Side-chain preferences of a nanobody against a Prevotella nucleoside 2-deoxyribosyltransferase

The surface covered by the nanobody was a largely helical patch on a nucleoside 2-deoxyribosyltransferase from Prevotella. It brought together a helical stretch near the N terminus and another near the C terminus, along with the loop leading into the latter, and it mixed aromatic and aliphatic side chains with several acidic ones. All structures and binding effects described here were predicted, and none was measured.

The target sequence was: MWKKQGSWNFFHAKLIPNSSIDYINATDTVLTEHIGLGSLSVKARTKEDDVHIYERDTEWLRSSDVLIAECTNPSHGVGYELAYAEARNIPVHIFYDKRKANISAMLNGNAYFKVYPYENEAEIYPVLDIILGNK

The starting nanobody (VHH) sequence was: QVQLQESGGGLVQAGGSLRLSCAASGSIFSKSTMGWYRQAPGKLRELVAAITTRGITVYADSVKGRFTISRDNAKNTVYLQMNSLKAEDTAVYYCNAIRVGSSGLEKYWGQGTQVTVSS

Structure prediction before any mutation:
């Protein structure tokens, strides 16, 4: 009896709300919740720190079954990770609050990405149910 | 055709309670996050509470501890128990269902039921 208890999917989640992370963790595992290094001051980071962050985050992403990203506020790092996941055939789901932002054409126009405009948090959960296999 | 039907609204004194009900068709209900939204005059419609197919609940900060959402899957009905009502809870309350369809999110709305809280 091997299936006691672990989740079967590892999610790489970027900037999504904590309530959505908790929802996923009820049945699966969110890797980014377990960032092992403490927060670094933005002003304190070196190039070596940046290399470490890149290597860790890309290793986590390569270990993931799904990338879920919140893209209401632009982030260079998230944009890079979306393309990184596509190149490795990792499914990508993108949420953004359409009242607050227009998503970039580079994201909305890429048929590989599943893009979900929302107006409030309740709209995210039915999409998560589909992604999680609606168990 | 009527897909979502609210009931239970009315006039109540501050500190009182009301229970809203919303009956839905089974084809909508079984795959949907069910929710209650409200709209006061001159304001945008806002989420009050939602409950997922797995029974996970979400509440607006303004109602936490006072309102409870629940669903009865056998009756295809969602409820909103509203306790300790305040004047600022006065609004039209809408039942809502959100599911994923073939072309994105599908949203279903009831007709709304008025809740008026007198001081």
């Amino acid at each position: 009896m091997w299936k006691k208890q672990g989740s079967w999917n590892f999610f790489h989640a970027k900037l999504i709300p904590n309530s959505s992370i908790d929802y996923i963790n009820a049945t699966d595992t969110v890797l980014t919740e377990h960032i092992g290094l403490g927060s670094l001051s933005v002003k304190a980071r070196t190039k070596e720190d940046d290399v470490h962050i890149y290597e860790r985050d890309t290793e986590w992403l390569r270990s993931s079954d799904v990338l879920i990203a919140e893209c209401t506020n632009p982030s260079h790092g998230v944009g890079y990770e979306l393309a990184y996941a596509e190149a490795r055939n990792i499914p990508v789901h993108i949420f953004y609050d359409k009242r607050k932002a227009n998503i970039s054409a580079m994201l909305n126009g890429n048929a590989y990405f599943k893009v979900y405009p929302y107006e409030n948090e309740a709209e995210i959960y039915p999409v998560l149910d589909i992604i999680l296999g609606n168990k | 055709q009527v897909q979502l039907q609210e009931s239970g609204g009315g006039l109540v004194q501050a500190g009182g309670s009301l229970r809203l009900s919303c009956a839905a068709s089974g084809s909508i209900f079984s795959k949907s996050t069910m929710g209650w939204y409200r709209q006061a005059p001159g304001k945008l419609r806002e989420l009050v509470a939602a409950i997922t197919t797995r029974g996970i609940t979400v509440y607006a900060d303004s109602v936490k501890g006072r309102f409870t959402i629940s669903r009865d899957n056998a009756k295809n009905t969602v409820y909103l128990q509203m306790n300790s009502l305040k004047a600022e809870d006065t609004a039209v309350y809408y039942c809502n269902a959100i599911r994923v369809g073939s072309s994105g999110l599908e949203k279903y709305w009831g007709q709304g039921t008025q809740v008026t809280v007198s001081s």

Residues were numbered sequentially along each chain, without an antibody numbering scheme. In the starting model, the binder's CDR2 met target Y23, Y125 and D129, while CDR3 lay along target A122, E123, P126, V127 and I130. Binder T33 in CDR1 rested on target P126, and framework residues Y37 and L47 reached target N120 and A122, respectively. Each variant was made from the best design so far, termed the reference, and compared with it.

Versus the starting reference, I98→P was predicted to bind worse. The isoleucine, in CDR3, had rested against target A122, E123 and P126, whereas the proline variant could not be placed reliably on the target. Proline has less reach and restricts the backbone, and either property may have disturbed the base of the loop. Isoleucine was retained.

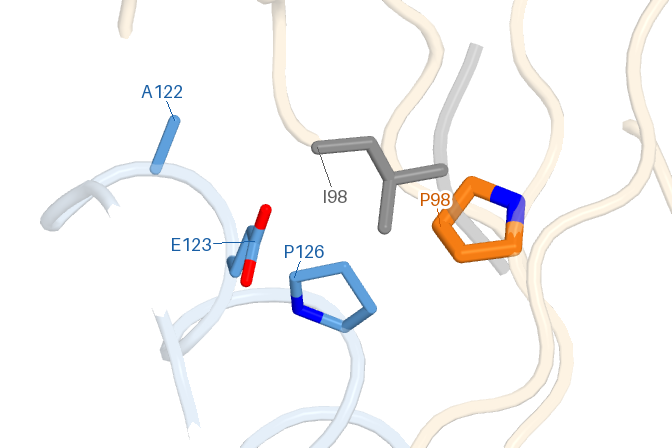
The I98→P mutation beside target A122, E123 and P126, with the old side chain in gray, the new one in orange and target residues in blue. The close-ups each come from a single predicted structure, whose polar contacts are dashed; only those that persist from model to model count as bonds in the text.

For the T52→V + V58→R variant, predicted affinity fell sharply relative to the reference. In CDR2, T52 had hydrogen-bonded to target Y23 and touched both Y23 and Y125, while binder V58 had leaned on target Y125. The variant gave no dependable model of the complex. Removing a hydroxyl or placing a long, charged side chain at a small hydrophobic contact could each have been responsible, and neither mutation was kept.

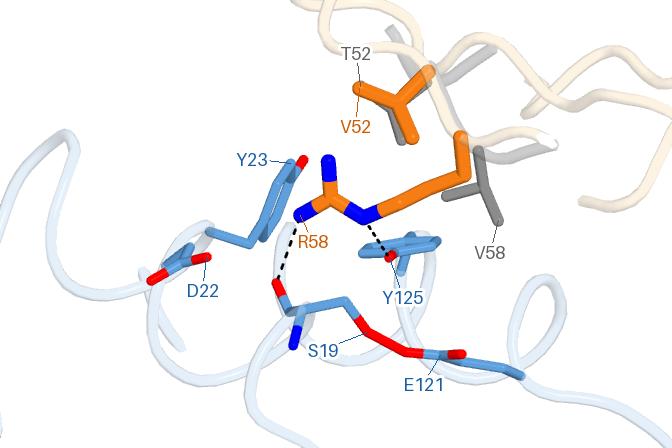
The T52→V + V58→R mutations with target S19, D22, Y23, E121 and Y125.

With I98→M, modelled binding improved. Methionine kept the contacts with target A122 and E123 but gave up P126, which binder L105 now reached. Elsewhere, binder V58 gained target E121, binder Y37 lost its packing against target N120, and binder K107 lost its salt bridge to target E119. A flexible, unbranched side chain may have let the interface settle more favorably, although this mixture of gains and losses offered no single explanation. The variant became the reference.

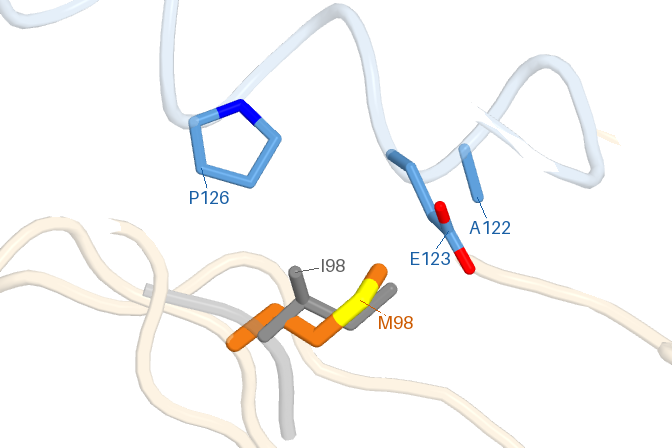
The I98→M mutation with target A122, E123 and P126.

Against this new reference, R54→E + L105→G was predicted to bind far worse. R54 in CDR2 had lain against target Y23 and hydrogen-bonded to its backbone, and L105 in CDR3 had covered target E123 and P126. No trustworthy binding arrangement emerged for the variant. The mutations reversed a charge near target D129 and deleted a hydrophobic side chain, both plausible costs that could not be separated. The pair was discarded.

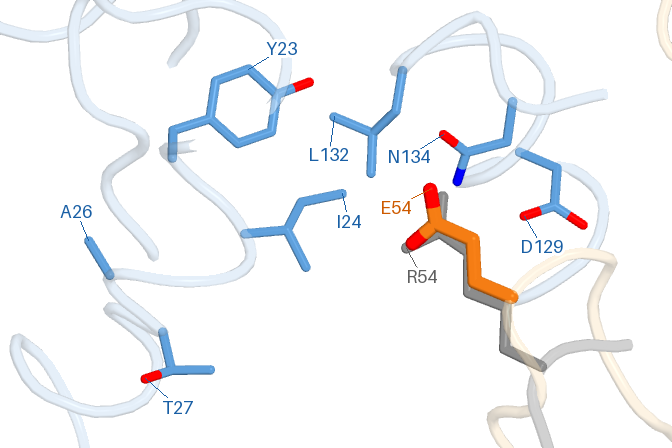
The R54→E mutation amid target residues including Y23, T27 and D129.

For the T52→I variant, computed affinity dropped steeply. The binder's threonine had fitted against target Y23 and Y125, but with isoleucine the nanobody's position became uncertain. Although isoleucine often suits aromatic neighbors, this site may have lacked room for it or depended on the threonine hydroxyl. Threonine stayed.

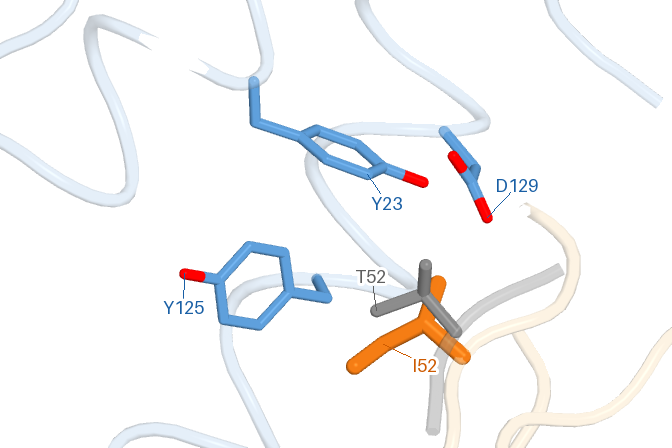
The T52→I mutation with target Y23, Y125 and D129.

With M98→G, predicted binding weakened greatly. Glycine removed the side chain that had contacted target A122 and E123, and the complex could no longer be modelled with confidence. Together with the proline result, this suggested that binder position 98 needed enough length to reach the helix, although a looser backbone could also have contributed. Methionine was kept.

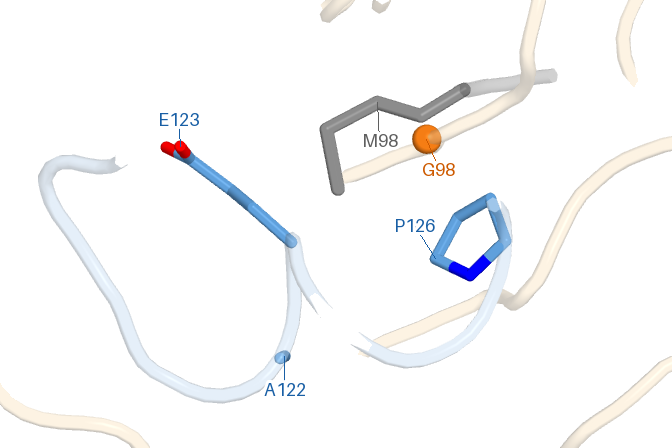
The M98→G mutation with target A122, E123 and P126.

Compared with the reference, T52→V + V100→I bound worse in the prediction. Binder V52 still touched target Y23 and Y125, and I100 in CDR3 met target P126, V127 and I130 just as valine had, so the contacts did not explain the decline. Valine resembles threonine in shape but lacks its hydroxyl, making lost polarity one possible cause. Neither mutation was tested alone, and neither was carried forward.

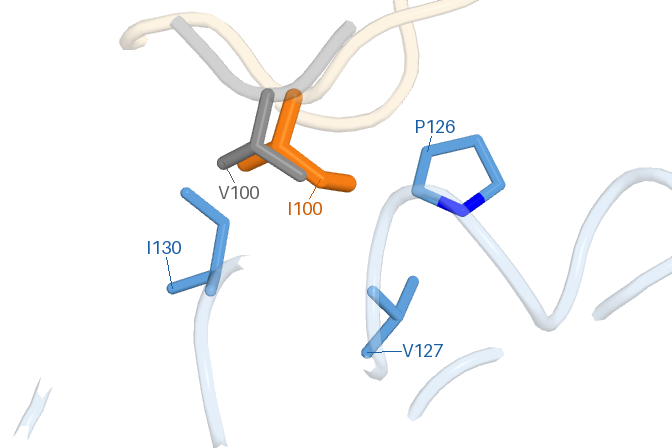
The V100→I mutation with target P126, V127 and I130.

For the R54→F variant, expected affinity fell far below that of the reference. Phenylalanine remained against target Y23 and also touched target N134, but the hydrogen bond to the Y23 backbone disappeared along with the positive charge. A rigid, nonpolar ring appeared ill suited to a site bordered by target T27 and D129, despite the added contact. The reference was unchanged.

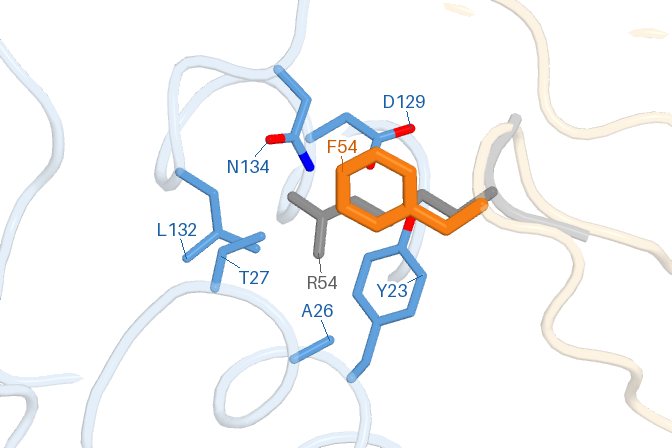
The R54→F mutation amid target residues including Y23, D129 and N134.

With T52→F, modelled binding weakened severely. Where threonine had nestled against target Y23 and Y125, phenylalanine left the binder without a well-defined placement. As with isoleucine, the likely reading was that a larger side chain crowded the tyrosines, outweighing any opportunity for aromatic stacking. The mutation was dropped.

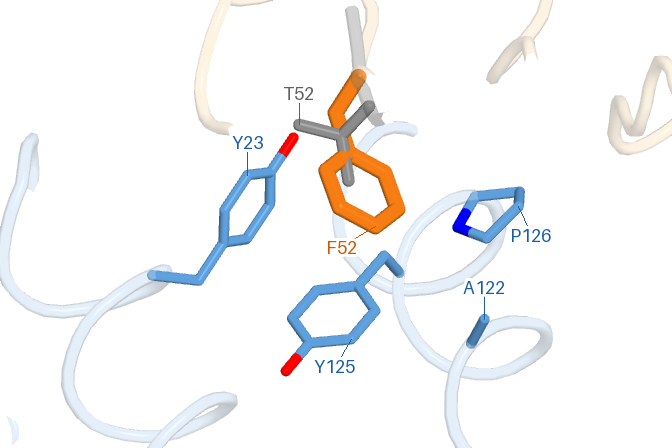
The T52→F mutation with target Y23, A122, Y125 and P126.

Versus the reference, R54→M was predicted to bind worse. Methionine preserved the contact with target Y23 but offered neither the backbone hydrogen bond nor a charge. Its penalty was milder than that of phenylalanine, suggesting that a flexible chain reproduced part of what arginine supplied, while something about the charged tip still mattered. Arginine remained.

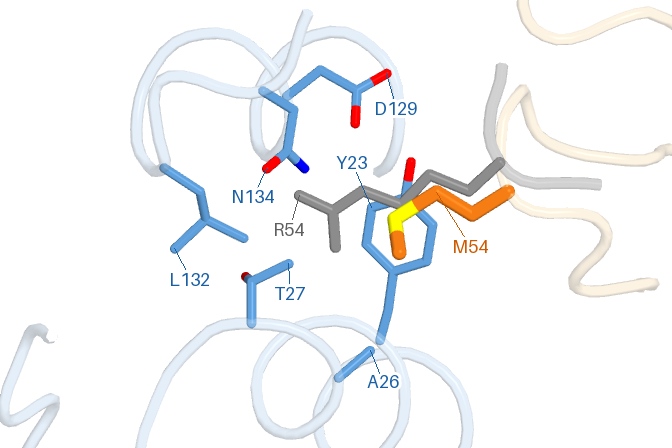
The R54→M mutation amid target residues including Y23, T27 and D129.

For the R99→W variant, computed affinity stayed about level. Arginine at this CDR3 position had only grazed target P126, and tryptophan did the same. Tolerance of so large a chemical change implied that the side chain contributed little to the interface, even though both its sequence neighbors engaged the target. The mutation was not adopted.

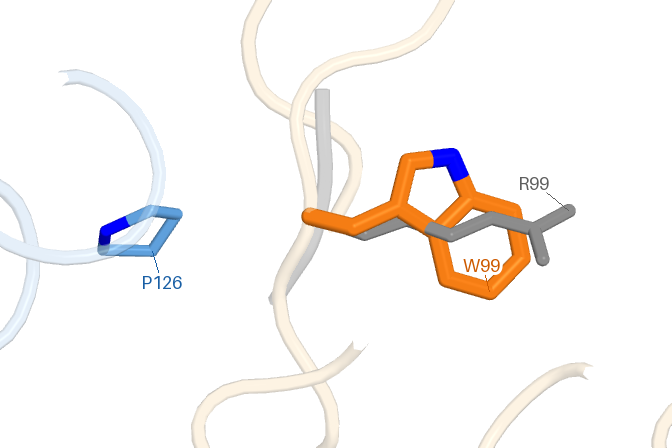
The R99→W mutation with target P126.

With V100→F, predicted binding strengthened. Phenylalanine kept the valine's contacts with target P126, V127 and I130 and extended to target Y116 on a neighboring strand. The ring apparently covered more of this hydrophobic patch, spanning helix and strand where valine and isoleucine had reached only the helix. This variant, carrying M98 and F100, became the reference.

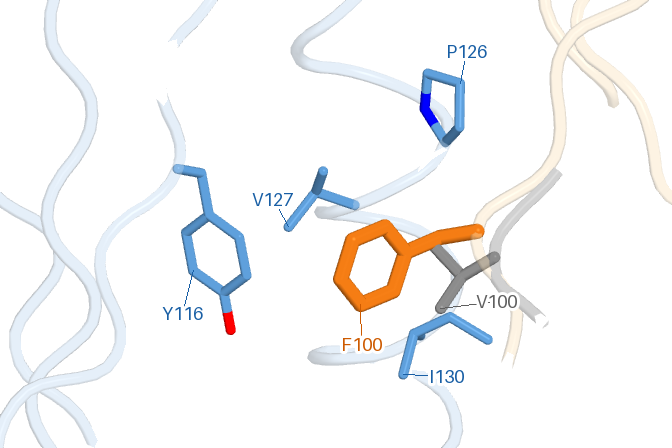
The V100→F mutation with target Y116, P126, V127 and I130.

Relative to that reference, R54→K was expected to bind about equally well. Lysine lay against target Y23 without making arginine's hydrogen bond to the backbone. Since methionine and phenylalanine had also lost that bond and had fared worse, positive charge on a flexible chain seemed more important than the bond itself. Attraction to nearby target D129 was a possible reason, though no salt bridge was seen. The reference kept arginine.

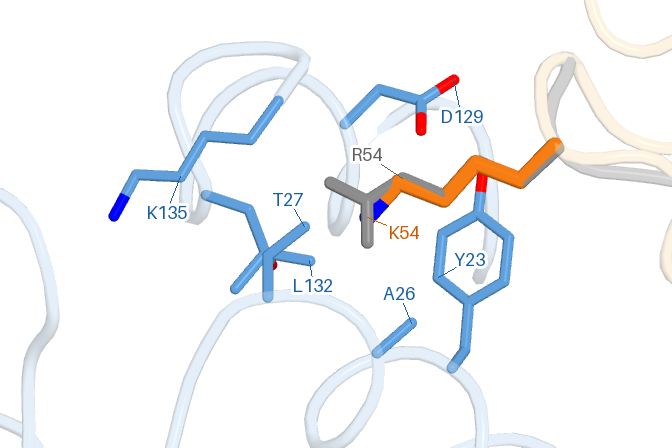
The R54→K mutation amid target residues including Y23, T27 and D129.

For the T57→P + V58→I variant, predicted affinity rose. Binder position 57 made no persistent contact with the target as either threonine or proline. At position 58, isoleucine retained target E121 and Y125 and added target A122. Its extra carbon may have filled space against the helix, and proline may have stiffened CDR2, but the gain could be assigned only to the pair. Both mutations entered the reference.

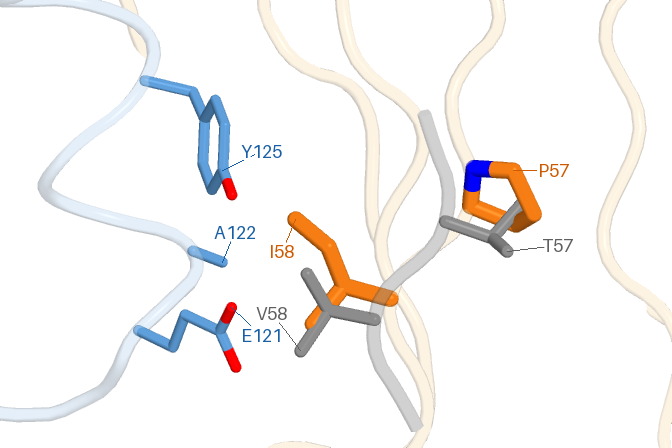
The T57→P + V58→I mutations with target E121, A122 and Y125.

With A50→M, computed binding weakened greatly. The alanine in CDR2 had scarcely reached target A122, whereas methionine pressed against both A122 and Y125. Other contacts shifted as well: binder T52 gained a hydrogen bond to target Y23, and binder R54 and M98 picked up target T27 and P126, respectively. However, binder T33 left target P126, and target N120 lost both its hydrogen bond with binder Y37 and its contact with binder L47. The larger side chain probably acted as a wedge, lifting the framework away from the target loop. Alanine was retained.

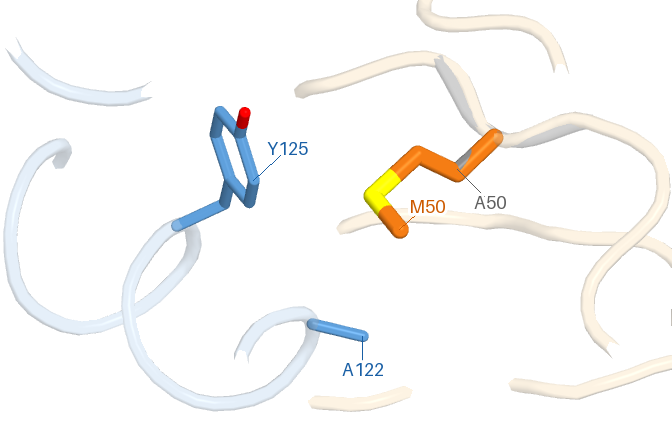
The A50→M mutation with target A122 and Y125, the old binder superimposed on the new pose.

Versus the reference, F100→R was predicted to bind worse. Arginine still reached target Y116 and I130 but lost P126 and V127, while binder T53 gained packing against target D129. Reaching the strand thus seemed insufficient, and the patch appeared to favor a broad nonpolar face over a slender, charged chain. Phenylalanine stayed.

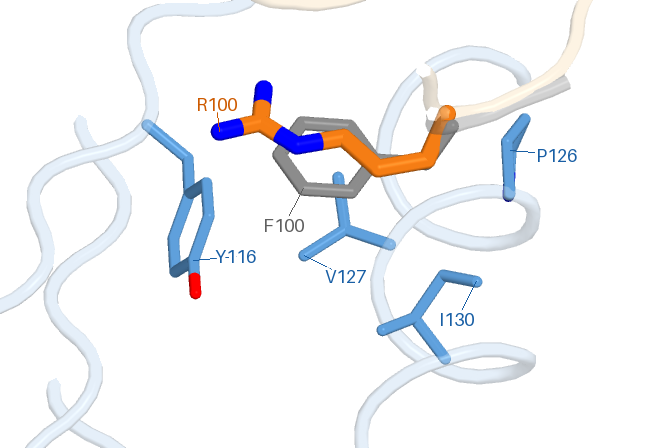
The F100→R mutation with target Y116, P126, V127 and I130.

For the T52→F + L105→Y variant, modelled affinity fell sharply. In the reference, binder T52 had contacted target Y23 and Y125, and binder L105 had contacted target E123 and P126. The variant yielded no reliable complex for comparison. Because T52→F alone had already carried a large penalty, it could have accounted for this result, leaving the effect of tyrosine at 105 unknown. Neither mutation was kept.

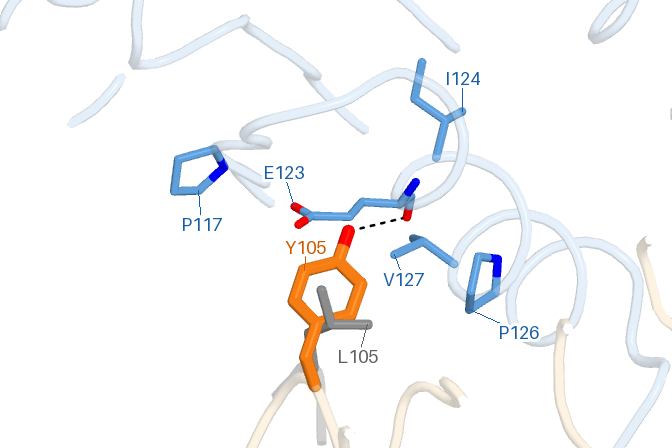
The L105→Y mutation with target P117, E123, I124, P126 and V127.

The best design overall combined T57→P + V58→I + I98→M + V100→F. It was predicted to bind far better than the starting nanobody, and its interface was modelled with confidence.

Its sequence was: QVQLQESGGGLVQAGGSLRLSCAASGSIFSKSTMGWYRQAPGKLRELVAAITTRGIPIYADSVKGRFTISRDNAKNTVYLQMNSLKAEDTAVYYCNAMRFGSSGLEKYWGQGTQVTVSS

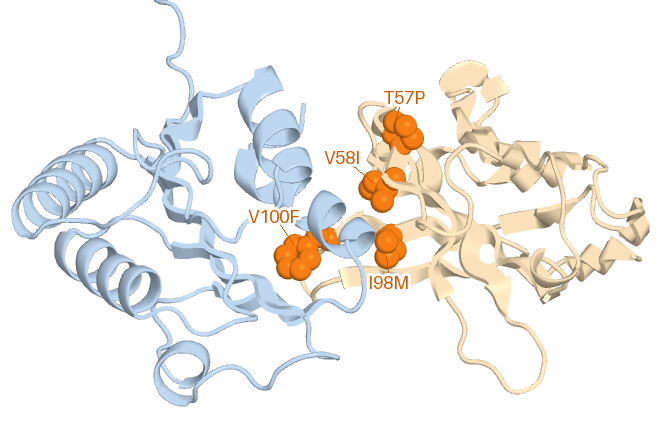
The whole final complex, with the target in pale blue, the binder in pale orange and side chains that differ from the start as orange spheres.

Taken together, the predictions favored a binder that laid hydrophobic side chains along the target's C-terminal helix. The preferred residues were methionine at 98 against target A122 and E123, phenylalanine at 100 across target Y116, P126, V127 and I130, and isoleucine at 58, accompanied by proline at 57, against target E121, A122 and Y125. Beside target Y23, they favored a small threonine at binder position 52 and a flexible, positively charged arginine or lysine at 54. In the final model, binder T33, L47, I56 and L105 supplied further packing, and polar links joined binder Y37, T53, R54 and K107 to target N120, D129, T27 and E123, respectively, although these contacts were not tested in isolation.

The predictions disfavored added bulk at binder positions 50 and 52, nonpolar replacements at 54, glycine or proline at 98, and arginine at 100, while position 99 accepted tryptophan without benefit. Extra size appeared useful where it extended an existing contact across open hydrophobic surface, and costly where the two proteins already sat close together.